The target is a thioredoxin-like fold domain-containing protein from the Terrabacteria group.

Target sequence: MGLFGKKKETIQVGMSAPEVSDARVKILGPGCRKCQALEASVTRALAEMGSAEPIEHVTDYAQIAAYSVMSTPALVIDGAVVSSGTVLDVEEVKTLLRQKLQAPK

Starting antibody Fv, numbered sequentially along each chain: VH: EVQLVESGGGLVQPGGSLRLSCAASGFSISDYVMHWVRQAPGKGLEWVASINIELRGTSYADSVKGRFTISADTSKNTAYLQMNSLRAEDTAVYYCARNLNDDDVLDNNALAYWGQGTLVTVSS VL: DIQMTQSPSSLSASVGDRVTITCRASQSILRNLAWYQQKPGKAPKLLIYSAKTLQSGVPSRFSGSRSGTDFTLTISSLQPEDFATYYCQQTLEFPWTFGQGTKVEIK

All structures and outcomes here were computed rather than measured, so real binding may differ.

The first variant, heavy-chain G57L/D107E, replaced a CDR-H2 glycine grazing target M70 and a CDR-H3 aspartate grazing target G85 and T86. It scored below the starting design, which remained the template for further swaps. L57 packed against target A65, V69 and M70, and E107 formed a salt bridge with target K34, but heavy-chain L55 lost target V69 and S71. The added bulk may have displaced existing packing.

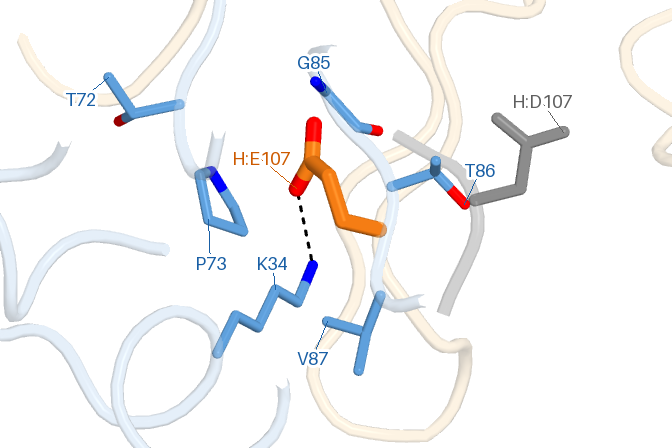
Heavy-chain D107E near target K34, G85 and T86, with the old binder laid onto the new pose (old side chain gray, new orange, target residues blue). Here and below, any dashes link polar atoms that lie close in one sampled model; the description keeps to bonds found in a majority of the models.

Heavy-chain V105L came with light-chain L30M/R31Y in CDR-L1. The V105 backbone had hydrogen-bonded to target K34, L30 had touched target L96, and R31 had bonded to the target's V87 backbone and paired with its E92. Predicted affinity was far lower, and no reliable pose emerged. Losing the arginine's salt bridge is a plausible cause, though no swap was isolated.

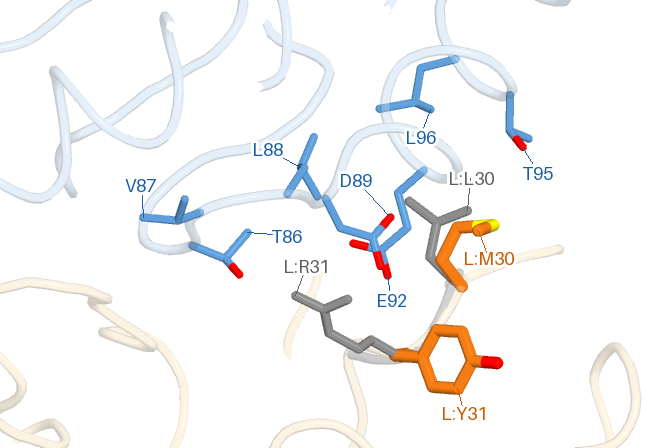
Light-chain L30M/R31Y laid onto the earlier pose, near target V87, E92 and L96.

Next, heavy-chain V105I/L106M and light-chain F94L altered residues contacting target K34, V87 and M70, respectively. The variant scored level with the template and was set aside. All those contacts survived, and the M106 backbone added a bond to target T86. These similar hydrophobic side chains apparently did much the same job.

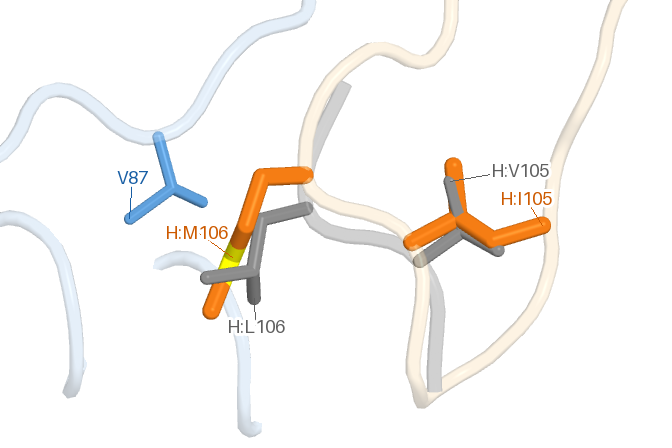
Heavy-chain V105I/L106M beside target V87.

Heavy-chain T58Y/D104Y replaced a threonine brushing target M70 and an aspartate salt-bridged to target R33. Predicted affinity hardly moved. Both tyrosines made only glancing contact, suggesting that the lost salt bridge had contributed little, as is common for charge pairs exposed to water.

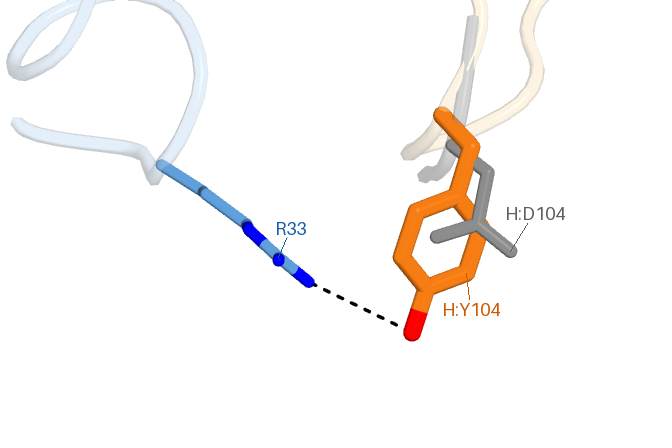
Heavy-chain D104Y beside target R33.

Heavy-chain N101H/D102I changed two residues hydrogen-bonded to target K34, while light-chain F94P removed a CDR-L3 ring resting on target M70. The calculation strongly disfavored the combination and could not place it with confidence. Disruption around K34 or a proline-distorted loop could each be responsible.

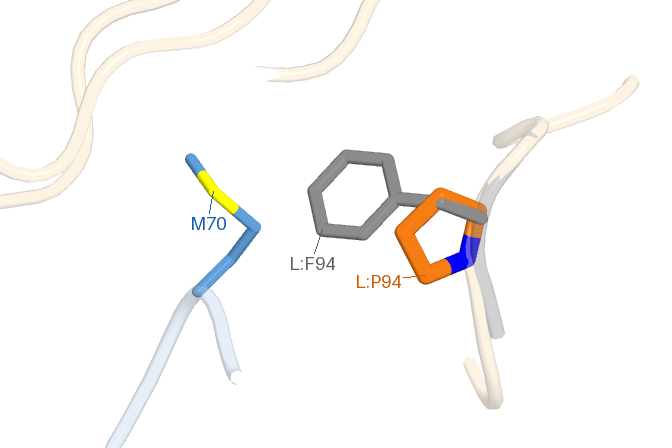
Light-chain F94P laid onto the earlier pose, beside target M70.

In heavy-chain G57A/N108D, the old glycine had grazed target M70, and the asparagine had hydrogen-bonded to target K34 and the backbones of T72 and G85. This was a predicted gain and became the template. A57 packed against M70, while D108 gave up the T72 bond, kept the G85 bond and formed a salt bridge with K34. A charge matched to the lysine without extra bulk probably helped, although the alanine may share the credit.

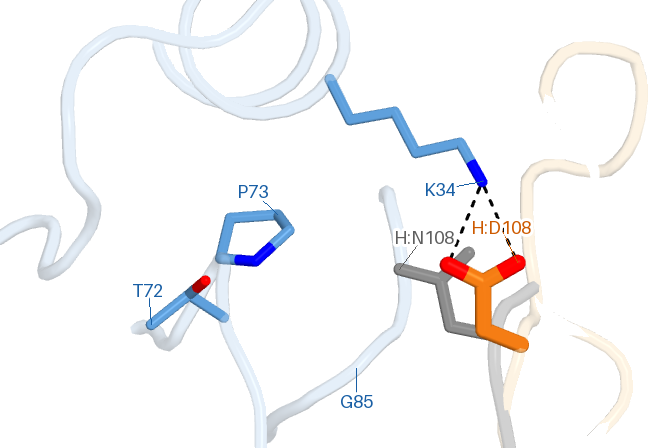
Heavy-chain N108D among target K34, T72 and G85.

Heavy-chain D103S/V105H changed an aspartate loosely touching target R33 and K34, along with the valine whose backbone bonded to K34. The variant scored far below the new template. H105 kept that bond, but heavy-chain L106 lost its backbone pairing with target V87, hinting that CDR-H3 had shifted.

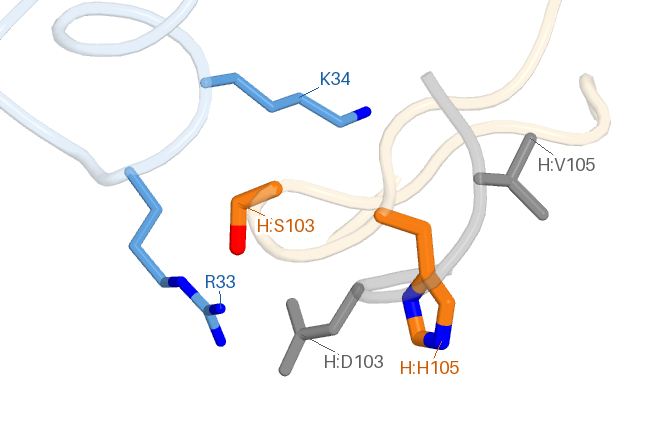
Heavy-chain D103S/V105H near target R33 and K34.

The same valine changed in heavy-chain V105D, joined by light-chain L30R/N32S. L30 had packed against target E92 and L96, and N32 had skimmed target T86. The result was expected to be a weaker binder. D105 retained its backbone bond, but R30 only brushed the target, S32 made no steady contact, and light-chain R31 lost a salt bridge to target D89. Reduced CDR-L1 packing may explain the loss.

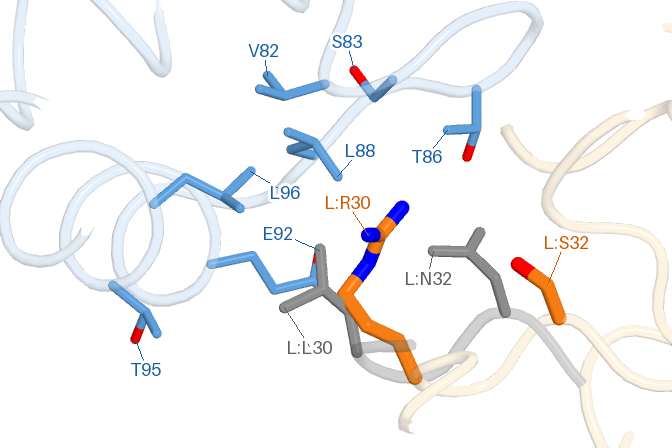
Light-chain L30R/N32S near target T86, E92 and L96.

Heavy-chain V105S then changed that valine alone, with essentially no effect on predicted affinity. Serine kept the bond to target K34, consistent with a contact that needs the backbone more than the valine side chain.

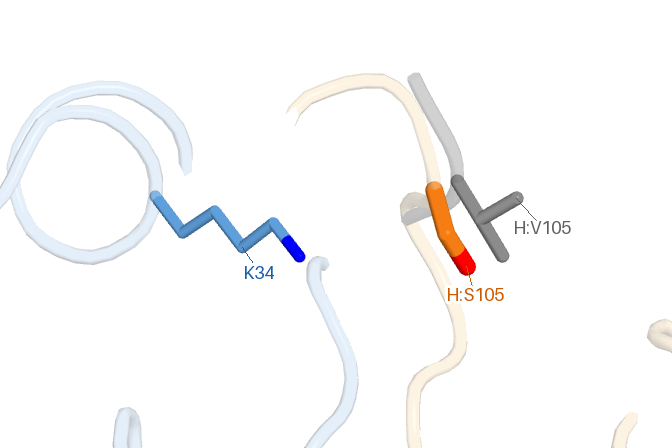
Heavy-chain V105S beside target K34.

Heavy-chain S59H/N109T replaced a serine against target M70 and an asparagine that touched target G85 and bonded to the S84 backbone. The calculation had no clear preference, so the template stayed. H59 gained a bond to the target's S68 backbone while T109 lost the one to S84, and these changes may have offset each other.

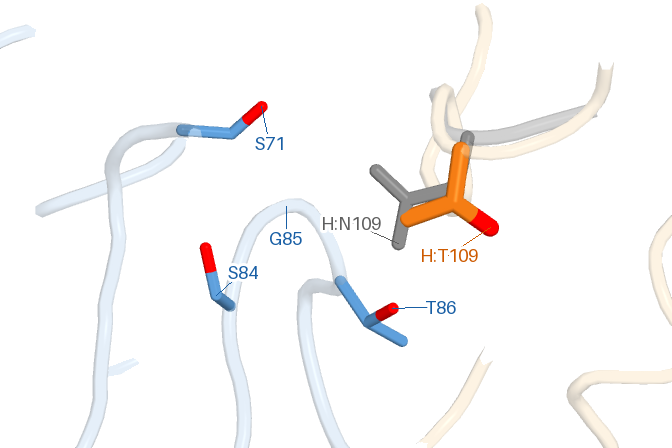
Heavy-chain N109T near target S84, G85 and T86.

Light-chain N32L replaced the asparagine that only skimmed target T86. Predicted affinity was higher, and the swap was carried forward. Leucine packed against T86 and heavy-chain V33 regained contact with target M70, although light-chain R31 lost its salt bridge to target D89. Threonine has a methyl group, which a nonpolar neighbor probably covers better than an amide does.

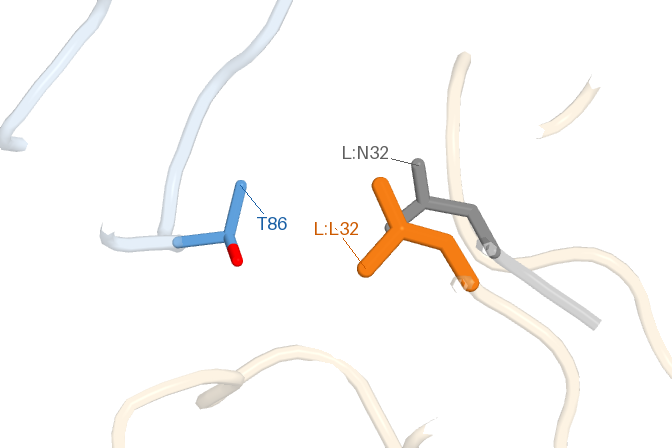
Light-chain N32L beside target T86.

Heavy-chain N52S was combined with light-chain L92F/F94Y. N52 and F94 had both packed against target M70, with N52 also bonding to its backbone, and L92 had grazed target V82. This variant scored above the template and replaced it. S52 and Y94 preserved the M70 contacts, while F92 stayed peripheral. Heavy-chain L55 now touched M70, and heavy-chain A57 and S59 no longer did. The smaller serine may have let the methionine settle differently, but the three effects cannot be separated.

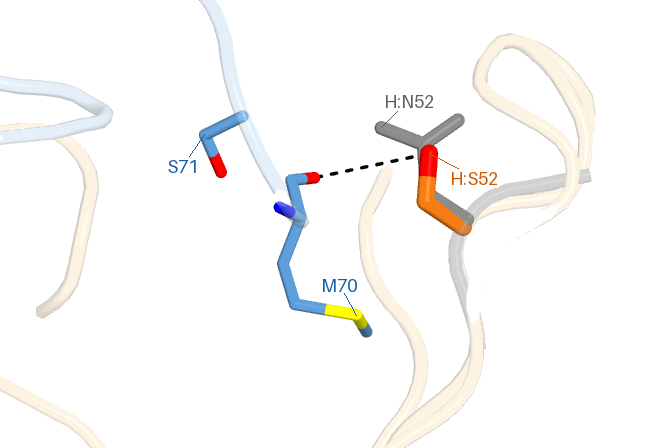
Heavy-chain N52S beside target M70 and S71.

Heavy-chain L55N removed a leucine lying against target Y61 and V69 through T72. Predicted affinity was about the same, and leucine was retained. Asparagine lost that packing but hydrogen-bonded to the target's M70 backbone, which perhaps compensated.

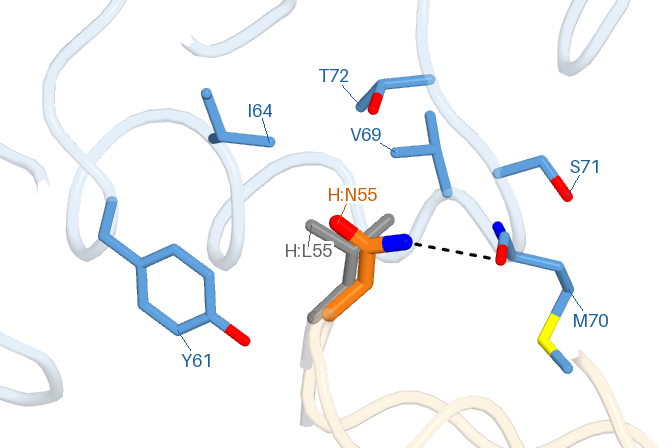
Heavy-chain L55N near target Y61, V69, M70 and T72.

Heavy-chain N101I/D107A changed two residues with only slight contacts in this template, the first to target K34 and the second to target G85 and T86. A predicted loss followed. A107 packed against K34, but heavy-chain D108 lost its salt bridge and G85 bond, and heavy-chain L106 lost its backbone pairing with target V87. The original polar residues may have held the loop in shape for their neighbors.

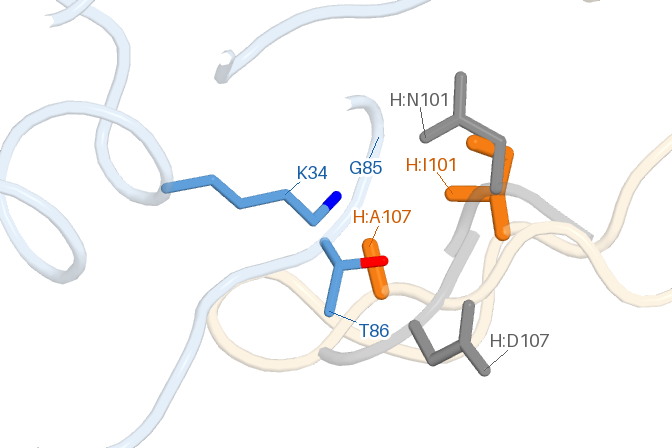
Heavy-chain N101I/D107A near target K34, G85 and T86.

Heavy-chain E54I/D107T changed that aspartate again, plus a glutamate that packed against and hydrogen-bonded to target Y61. It was expected to be a much weaker binder. I54 kept only the packing, while T107 bonded to the target's T72 backbone. New salt bridges formed to target R33 and K34, yet heavy-chain S52 lost its bond to target M70 and heavy-chain D102 its backbone bond to K34. The rearrangement apparently cost more than the new contacts returned.

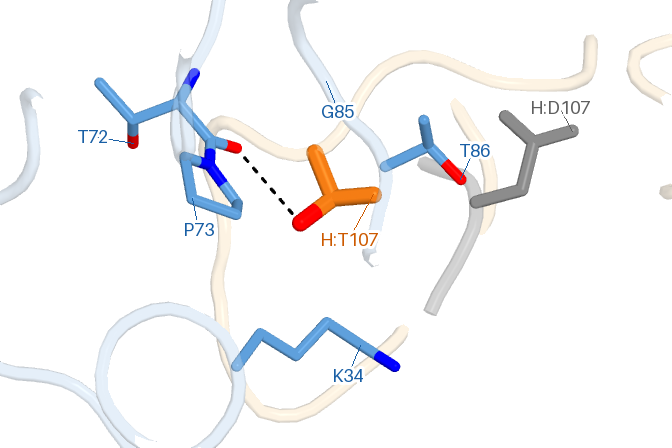
Heavy-chain D107T near target K34, T72 and G85, with the old binder laid onto the new pose.

Heavy-chain D103Y replaced the aspartate at the fringe of target R33 and K34. It scored on a par with the template and was not kept. Tyrosine packed against R33 and bonded to it through its own backbone, again suggesting that contacts with this arginine count for little.

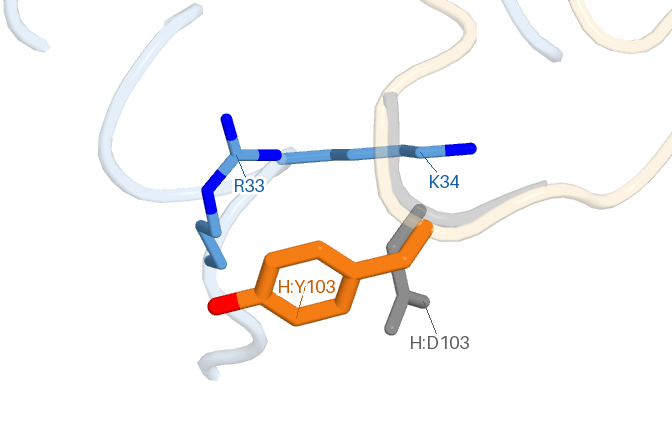
Heavy-chain D103Y beside target R33 and K34.

Heavy-chain T58P accompanied light-chain L32D/Y94N. T58 had brushed target M70, Y94 had packed against it, and L32 had covered target T86. The predicted loss was large. P58 had no steady contact and D32 scarcely reached T86. N94 still touched M70, but heavy-chain V33 and S52 lost hold of it. Smaller polar side chains probably fitted these surfaces poorly, and proline may have distorted CDR-H2.

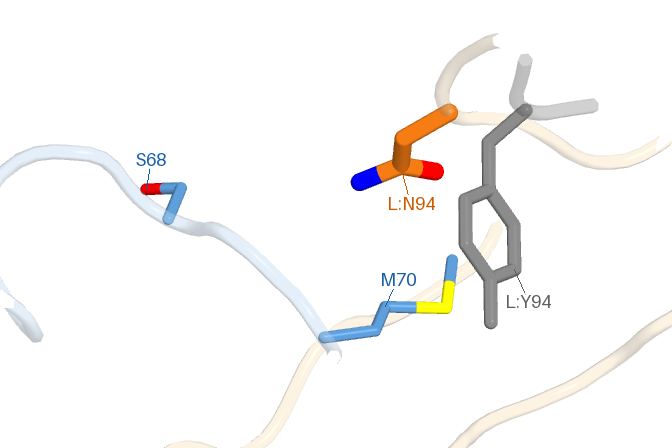
Light-chain Y94N near target S68 and M70.

Heavy-chain S52I replaced the serine that touched target M70 and bonded to its backbone. This single swap was strongly disfavored by the calculation, leaving no dependable pose to inspect. Serine and asparagine can both donate a side-chain hydrogen bond, whereas isoleucine cannot, and its branched shape may also have crowded the site.

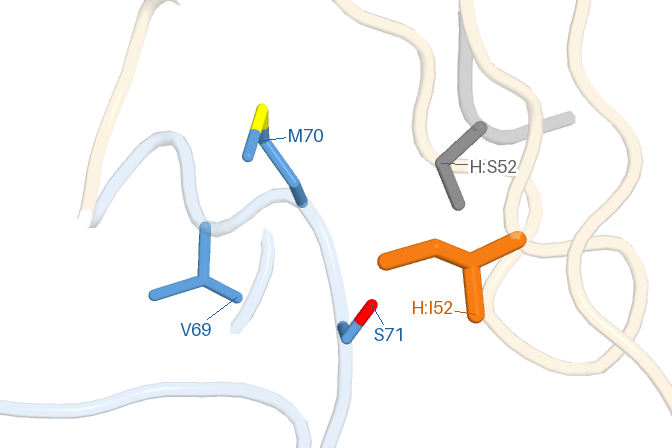
Heavy-chain S52I near target V69, M70 and S71.

The best design overall carried heavy-chain N52S/G57A/N108D and light-chain N32L/L92F/F94Y. Its predicted affinity was far higher than the starting design's, and its interface was modelled with confidence.

Final sequence: VH: EVQLVESGGGLVQPGGSLRLSCAASGFSISDYVMHWVRQAPGKGLEWVASISIELRATSYADSVKGRFTISADTSKNTAYLQMNSLRAEDTAVYYCARNLNDDDVLDDNALAYWGQGTLVTVSS VL: DIQMTQSPSSLSASVGDRVTITCRASQSILRLLAWYQQKPGKAPKLLIYSAKTLQSGVPSRFSGSRSGTDFTLTISSLQPEDFATYYCQQTFEYPWTFGQGTKVEIK

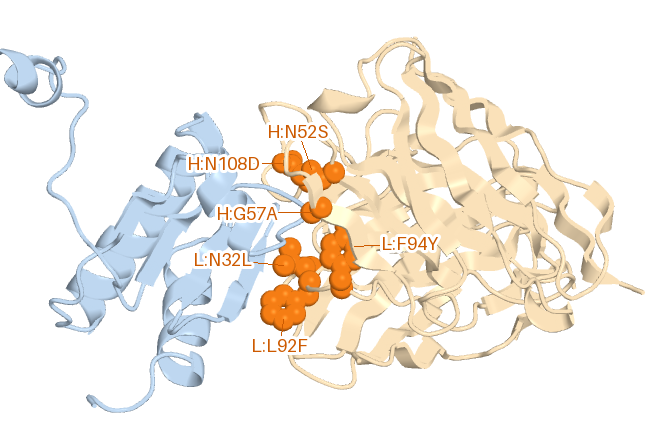
The final complex, with the target pale blue, the binder pale orange and side chains that differ from the start as orange spheres.

For this target, the predictions favor a binder that surrounds M70 with heavy-chain V33 and L55 and a sizeable residue such as tyrosine at light-chain 94. They also favor a small hydrogen-bond donor at heavy-chain 52 for the M70 backbone. Nearby, the best design kept heavy-chain 57 small and heavy-chain E54 bonded to target Y61. In CDR-H3, the preferred arrangement pairs heavy-chain D108 with target K34 and holds the loop backbone against target G85 and V87. On the light chain, leucine at 32 against target T86 has the clearest support, while L30 and R31 supply nonpolar packing on target L96 and a positive charge for target E92.

The predictions argue against a branched hydrophobe at heavy-chain 52. Less certainly, because the swaps came in groups, they disfavor replacing heavy-chain N101 or D107 or light-chain L30 or R31, and placing proline at heavy-chain 58 or light-chain 94. Extra contacts with target R33 brought no predicted benefit, and new contacts elsewhere did not rescue variants that broke the backbone bonds to target M70 or V87.